Q: A lone arginine stands among the acidic and hydrophobic residues of this site on Streptomyces pyridoxamine 5'-phosphate oxidase. How does the starting nanobody meet that surface?

Target: MTRAPARTAQQRKHDTLHRLEHDVDVWVATAAEDGGAPQLAPLSYVWDGAVLLVAAPVTTPTGRALHDTGVARLAVGPADDVVMIEGVAVAVPPADLPEEDAEIFAGKTGFDPRELAAPHLYFLIRPQRIRSWRTREEETGECEVMRDGEWLVAG

Starting binder: EVQLVESGGGLVKPGGSLRLSCAASGFTFSSYVMAWFRQAPGKEREFVSAIIIAGWTEYADSVKGRFTISRDNAKNSLYLQMNSLRAEDTAVYYCARKKGLLGKLDDEDFYYWGQGTLVTVSS

Computed backbone of the complex, before any changes:
């Protein structure tokens, strides 16, 4: 079996962006309220090239933790093609989200939080650190593609 | 009707400062990404700076460290503080409102534009 060569930093960035652009769901991990187990839940998302937009009911542990802490860890794609994101989150009530964005969200995710009986919040999540890898060589080498909110490779 | 009105342009010497203002009306100001673009004579309009919700900001590389974008949601106003001005900053400066919170910060992603205010940096 021929091992795939380690990708260049530019290729890893490109593949990371491609993943974000084409997947529709993301695993979201948040810290538990004092001393509890962390929460992990899948959310549908829209990626715009810079931020993720998700929505969660205000009453769920994930929704509360995103609102209360403003931080999350995210994983997109299969476990053998890793994209791991550390992000900061800002809550956006449905009344404050422009209609155009809400329509984009509903069209891409297949559900519209504005029409649901349970109150939801939208969250904008801005990545701060991204690590991506497909092979052990990439994982143990330089797997970071974003640090401090900035892509490590221009373009 | 959405309206954006820039002010504060003028003539300034190199190394000087100006503060541009943009008065916004006709929409919920706090809900939208606002930006400054500029157009020098004979050139395409280019991105200068944007401010997103929660105070997140972006700057073109050519202005980082010299320009500061800010907004006052209570007054529906956008500002651009321009310090250490250079001759290449001479341009008409435009206030713009993005279509929504999502999307890139390219000229085509902004739907509403002001009339512009002229900044001239000259000895």
């Amino acid at each position: 079996m021929t091992r795939a060569p380690a990708r260049t930093a530019q290729q890893r960035k490109h593949d990371t962006l491609h993943r974000l652009e084409h997947d529709v769901d993301v695993w979201v991990a948040t810290a538990a309220e004092d001393g509890g187990a962390p929460q992990l839940a899948p959310l549908s998302y829209v990626w715009d090239g810079a931020v993720l937009l998700v929505a969660a009911p205000v009453t769920t542990p994930t929704g509360r933790a995103l609102h209360d802490t403003g931080v999350a860890r995210l994983a997109v794609g299969p476990a053998d093609d890793v994209v791991m994101i550390e992000g900061v989150a800002v809550a956006v009530p449905p009344a404050d989200l422009p209609e155009e964005d809400a329509e984009i969200f509903a069209g891409k995710t297949g559900f519209d939080p504005r029409e649901l009986a349970a109150p939801h919040l939208y969250f904008l999540i801005r990545p701060q650190r991204i690590r991506s890898w497909r092979t052990r060589e990439e994982e143990t080498g330089e797997c970071e593609v974003m640090r401090d909110g900035e892509w490590l490779v221009a373009g | 009707e959405v309206q954006l009105v820039e002010s504060g342009g003028g003539l300034v010497k190199p190394g000087g400062s100006l503060r541009l203002s943009c008065a916004a009306s006709g929409f919920t100001f706090s809900s939208y990404v606002m930006a400054w673009f500029r157009q020098a004579p004979g050139k395409e309009r280019e991105f200068v700076s944007a401010i997103i919700i929660a105070g997140w900001t972006e700057y073109a590389d050519s202005v980082k460290g010299r320009f500061t974008i800010s907004r006052d949601n209570a007054k529906n106003s956008l500002y651009l503080q321009m310090n250490s001005l250079r001759a290449e900053d001479t341009a008409v400066y435009y206030c713009a409102r993005k279509k929504g919170l999502l999307g890139k910060l390219d000229d085509e992603d902004f739907y509403y534009w002001g009339q512009g205010t002229l900044v001239t940096v000259s000895s």

A: All structures and outcomes here are computed, with nothing measured experimentally. Numbering is sequential along each chain, without an antibody scheme.

In the binder's CDR1, Y32 rests on target P98. In CDR2, I53, A54 and W56 cover a strand surface formed by target V90, L124 and R126, and E58 makes a salt bridge with that arginine. In CDR3, L101 and L102 supply hydrophobic packing, while the loop's backbone hydrogen-bonds to target D101 and D48. This design is the reference until a variant outperforms it.

Q: Binder G103 makes the backbone hydrogen bond to target D48. What does G103->M do?

A: It underperforms in silico, and no reliable binding pose emerges. The loop may lack room for a side chain here.

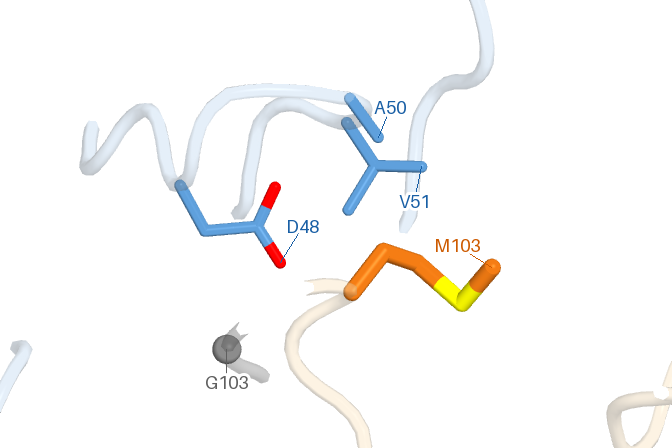
G103->M near target D48, A50 and V51, with the old binder overlaid on the new pose; old side chains are gray, new ones orange and target residues blue. In every panel, a dashed line is a polar contact in that particular model; only those that persist from model to model count as bonds in the text.

Q: And G103->H, at the same contact with target D48?

A: This too is a poorer predicted binder, with an uncertain placement. Two quite different side chains give the same result, suggesting that glycine's small size or backbone freedom matters.

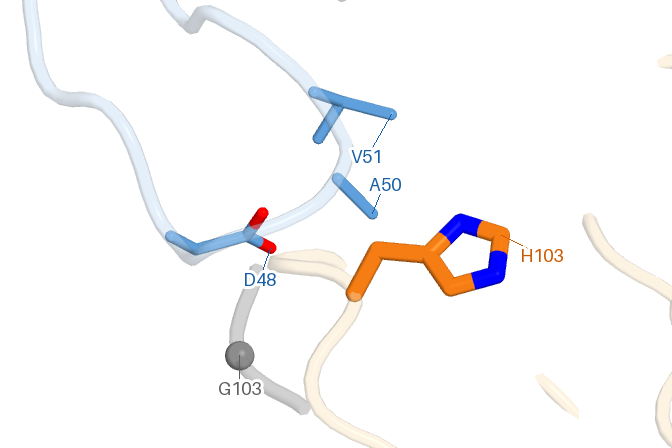
G103->H near target D48, A50 and V51, with the old binder overlaid on the new pose.

Q: Binder L101 lies against target P98 and L124, its backbone bonded to target D101. What about L101->Y?

A: It is predicted to bind better and becomes the reference. Tyrosine keeps those contacts and adds target L97, probably because its broad ring covers more of the hydrophobic patch.

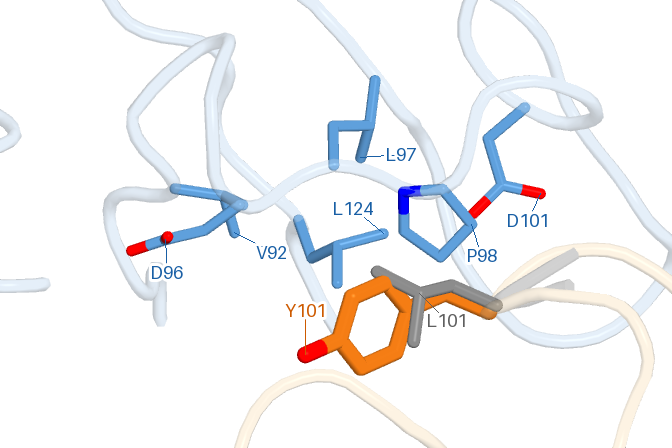
L101->Y among target V92, D96, L97, P98, D101 and L124.

Q: A54->G removes the binder methyl group resting on target V90. How does that fare?

A: It scores far below the reference. Glycine only grazes V90, and binder W56 loses target L124, although binder Y101 gains target V92. In this setting, the methyl may help seat CDR2.

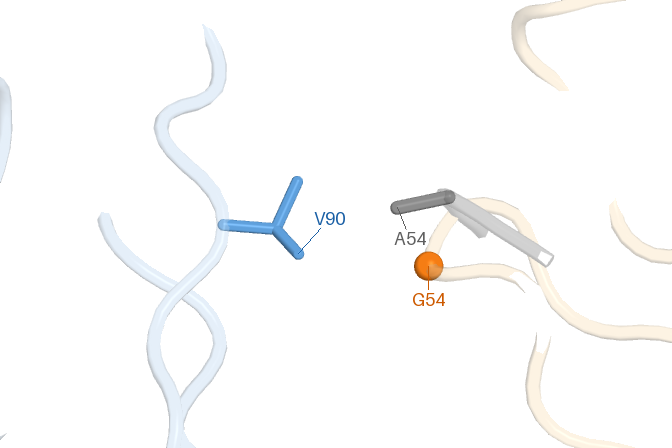
A54->G beside target V90.

Q: Binder G100 only brushes target P98 and D101. What happens with G100->S?

A: The calculation strongly disfavors it and yields no dependable pose. Serine may disturb the loop's shape in this sequence, but the light original contacts offer little explanation.

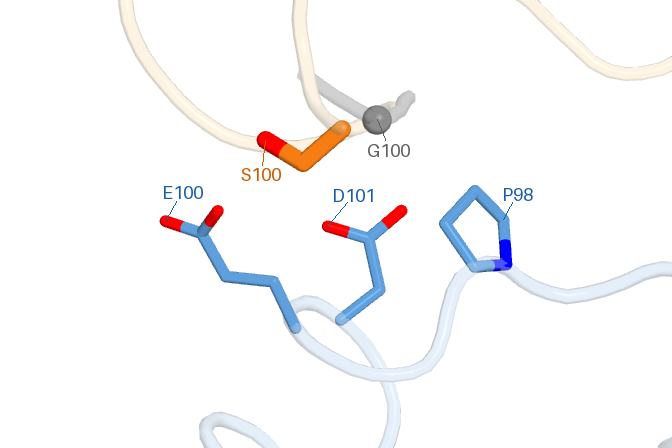
G100->S beside target P98, E100 and D101.

Q: Consider G100->S + Y101->N + L102->I + Y111->W. Binder G100 and Y101 sit as described, L102 packs against target D48, L53, D101 and I104, and Y111 skims target E100.

A: That variant is predicted to bind far worse and cannot be placed with confidence. Losing the aromatic ring and moving leucine's branch point could both spoil packing, but the serine alone is already costly here.

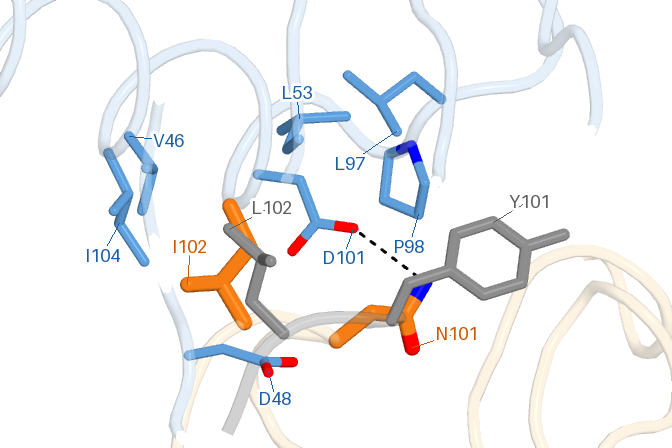
L102->I + Y101->N amid target V46, D48, L53, L97, P98, D101 and I104.

Q: What of W56->R + K99->G? In the reference, binder W56 spans target V88, V90, L124, I125 and R126, while K99 just reaches target P98 and E100.

A: The pair underperforms by a wide margin, leaving the pose unresolved. Arginine would put a positive charge near target R126 in place of a broad ring, and glycine might loosen CDR3. Their effects are not separated.

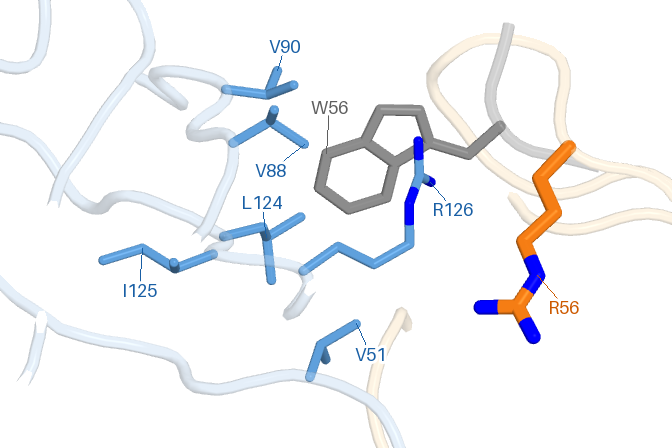
W56->R near target V51, V88, V90, L124, I125 and R126.

Q: How about Y32->S + I53->L + W56->F + D107->N? Binder Y32 contacts target P98, I53 shares target V90 and L124 with W56, and D107 has no lasting partner.

A: It is a much poorer predicted binder, without a trustworthy pose. Shrinking the aromatic side chains may leave too little hydrophobic cover, though no single substitution can be blamed.

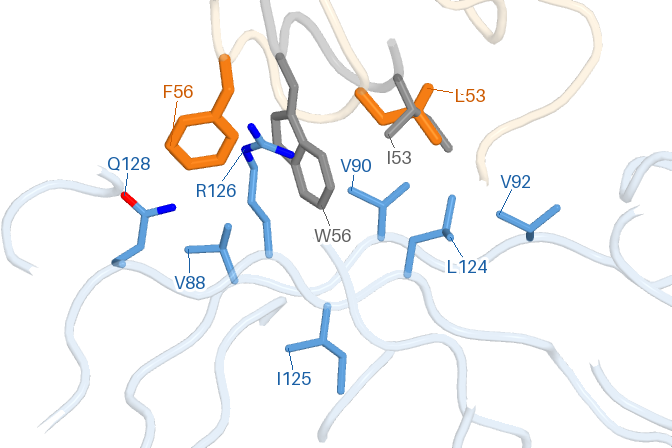
W56->F + I53->L against target V88, V90, V92, L124, I125, R126 and Q128.

Q: I52->L + I53->L changes only branching. Binder I52 has no stable target contact, and I53 sits on target V90 and L124. Does it matter?

A: The variant scores far below the reference. Binder L53 keeps those contacts, L52 grazes target R126 and Y101 gains target V92, but W56 loses target L124. A shift in CDR2 packing is plausible, although the contacts hardly explain so large a drop.

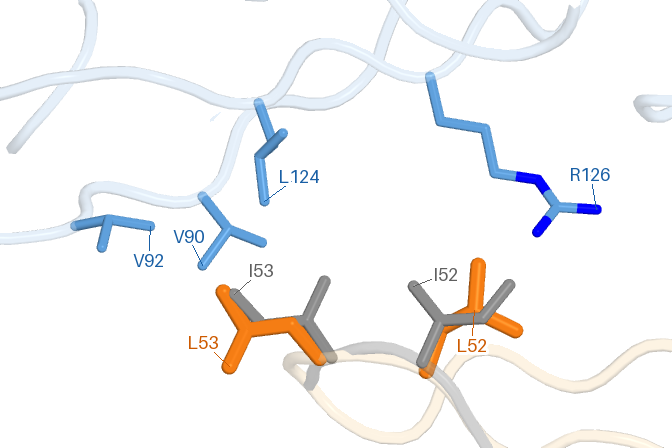
I53->L + I52->L near target V90, V92, L124 and R126.

Q: Y32->S + E58->L replaces the ring on target P98 and the salt-bridge partner of target R126. What follows?

A: It is heavily disfavored by the calculation. Neither new residue holds a target contact, binder A54 loses target V90, and W56 loses target L124. Binder K64 pairs with target E150 and Y101 reaches target V92, apparently without compensating. Leucine cannot pair with arginine, so the missing bridge is a likely contributor.

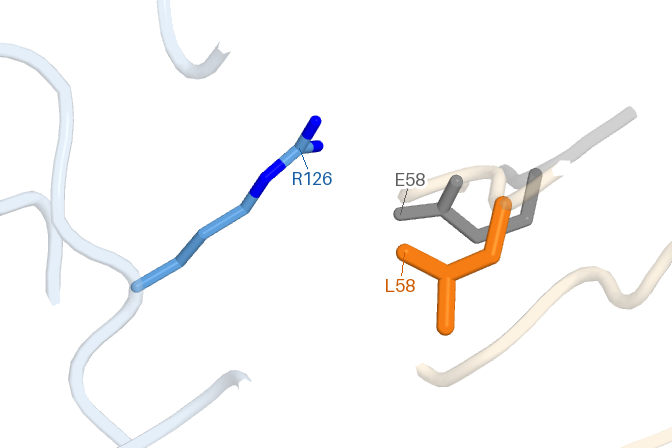
E58->L beside target R126.

Q: And F29->V + Y32->S + I52->L + Y101->L? Binder F29 and I52 lack steady contacts, both tyrosines touch target P98, and Y101 also meets target L97 and L124.

A: It is predicted to bind worse. Binder V29, S32 and L52 have no persistent partners. L101 keeps its backbone bond and contacts target V92, P98 and L124, but misses L97. That fits the earlier preference for tyrosine, though the other substitutions may contribute.

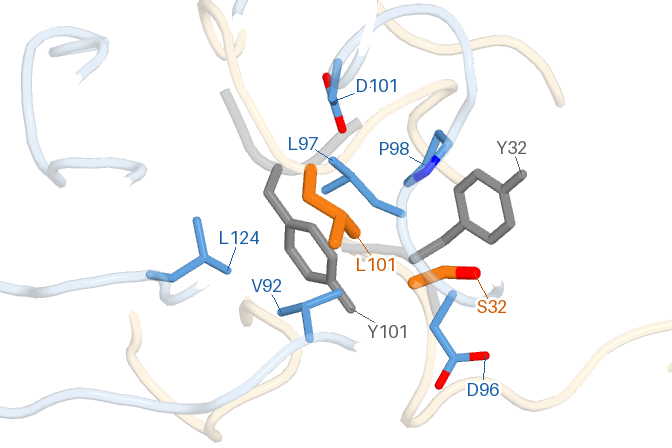
Y101->L + Y32->S near target V92, D96, L97, P98, D101 and L124.

Q: What about I52->L + A54->G + G100->S + L105->F? Binder A54 rests on target V90, G100 brushes target P98 and D101, and I52 and L105 make no regular contact.

A: This variant outperforms the reference in silico and replaces it, so all four substitutions carry forward. Binder L52 lightly touches target R126, G54 skims target V90, and S100 grazes target P98, E100 and D101; F105 has no steady partner. Binder Y101 gains target V92 and a hydrogen bond to the backbone of target D96. Meanwhile, binder Y32, I53 and L102 lose target P98, V90 and I104, respectively.

A54->G and G100->S are each strongly disfavored alone, so their effects depend on context. The combination may settle the loops into a better position for the tyrosine, but no one substitution earns the credit.

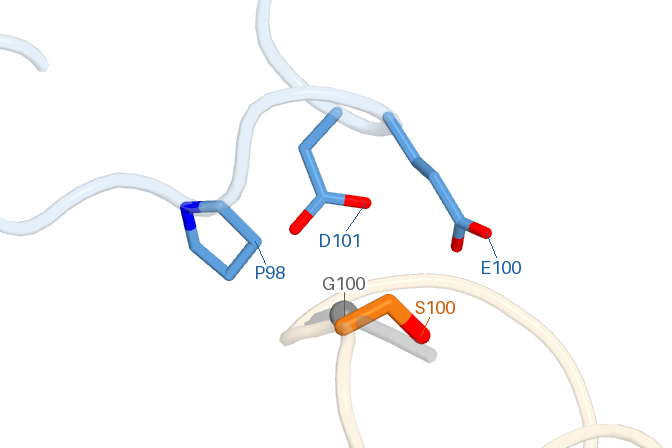
G100->S alongside target P98, E100 and D101.

Q: From there, what does I53->A + E58->W + K99->F + L102->H do? Binder I53 meets target L124, E58 pairs with target R126, K99 skims target P98 and E100, and L102 lies against target D48, L53 and D101.

A: Predicted binding is far worse, and the pose is unreliable. Removing the salt bridge while altering hydrophobic contacts in both loops probably takes away too much support.

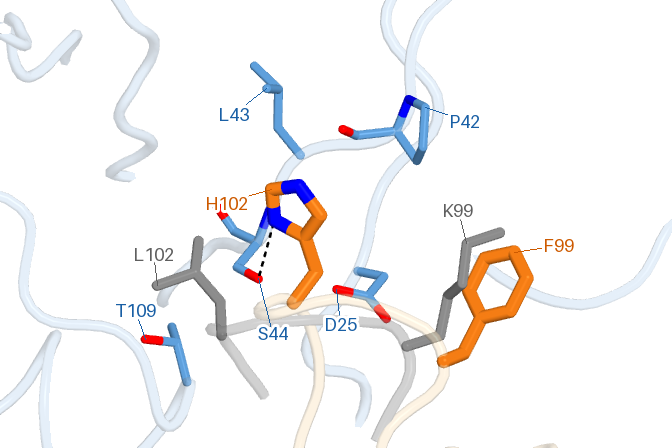
L102->H + K99->F near target D25, P42, L43, S44 and T109, with the old binder overlaid on the new pose.

Q: In S100->G + K104->R + D107->N + F110->S, only binder S100 starts with even a light contact, to target P98, E100 and D101. How does it compare?

A: It falls far below the reference, with no convincing pose. Direct contacts explain little; some of these residues may support the shape of CDR3.

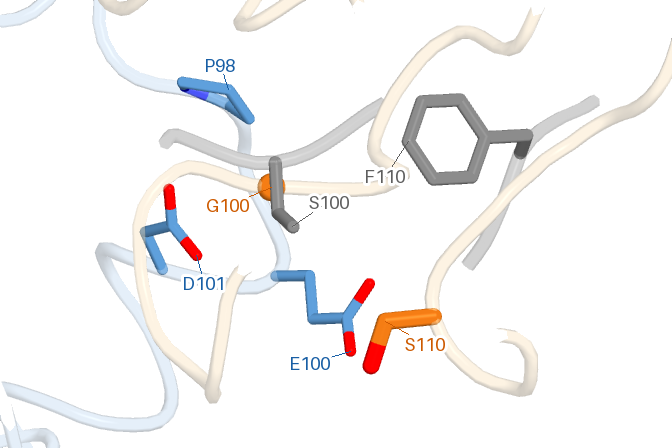
S100->G + F110->S near target P98, E100 and D101.

Q: Neither binder Y32 nor Y111 now has a stable target contact. What comes of Y32->S + Y111->E?

A: The calculation favors it, making it the reference. Neither new side chain engages the target steadily, but binder S100 gains a hydrogen bond to target D101. The benefit seems indirect and cannot be assigned to either substitution.

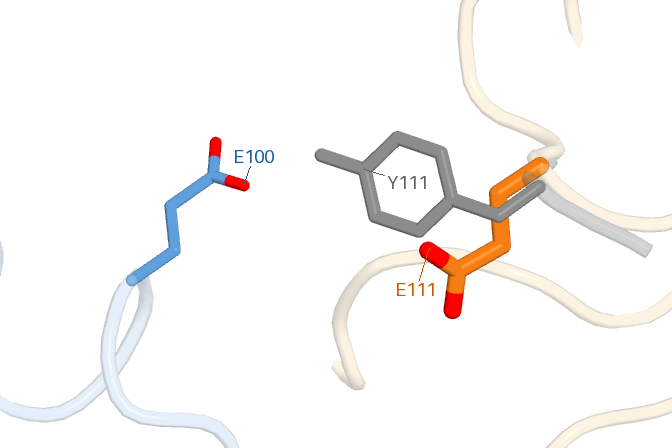
Y111->E shown with target E100.

Q: Binder Y101 now covers target V92, L97, P98 and L124, and hydrogen-bonds to target D96 and D101. What about Y101->A?

A: It greatly underperforms in silico. Alanine retains only target P98 and the backbone bond to target D101. This single substitution points to the ring's packing, and probably its hydroxyl, as major contributors.

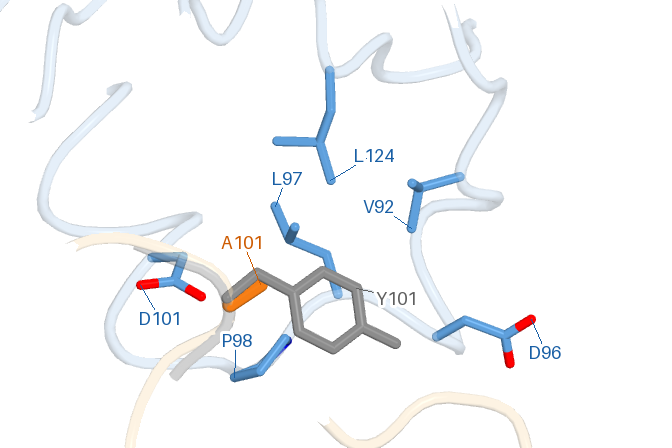
Y101->A among target V92, D96, L97, P98, D101 and L124.

Q: And L102->D, where the binder's leucine lies against target D48, L53 and D101?

A: That is a far poorer predicted binder, with no well-defined pose. Aspartate would give up hydrophobic packing and bring a negative charge close to the target's aspartates, which likely repel it.

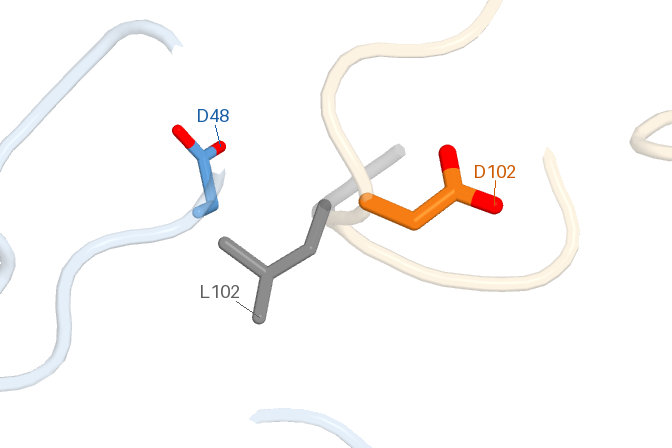
L102->D near target D48, with the old binder overlaid on the new pose.

Q: Which design comes out best overall?

A: The one carrying Y32->S + I52->L + A54->G + G100->S + L101->Y + L105->F + Y111->E. It is predicted to bind far better than the start, with a confidently modelled interface.

Final binder: EVQLVESGGGLVKPGGSLRLSCAASGFTFSSSVMAWFRQAPGKEREFVSAILIGGWTEYADSVKGRFTISRDNAKNSLYLQMNSLRAEDTAVYYCARKKSYLGKFDDEDFEYWGQGTLVTVSS

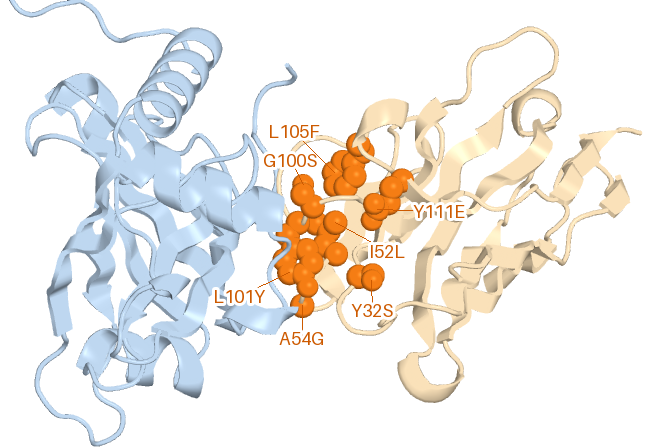
The whole final complex, with the target pale blue, the binder pale orange and side chains that differ from the start as orange spheres.

Q: What does this target want from a binder?

A: In CDR3, the predictions favor tyrosine at binder position 101, covering target V92, L97, P98 and L124 and bonding to the backbone of target D96. Beside it, they favor a hydrophobic leucine at 102 against target L53, and glycine at 103, whose backbone bonds to target D48. Serine at 100 can bond to target D101, but it appears in a favored design only with accompanying substitutions, as does glycine at 54.

In CDR2, the favored designs keep I53 on target L124, the broad W56 ring over target V88, R126 and Q128, and acidic E58 paired with R126. The evidence is less direct here, since these positions change only in combinations.

The predictions argue against bulk at binder position 103, a small side chain at 101, negative charge at 102, and combinations that strip away CDR2 packing or its salt bridge.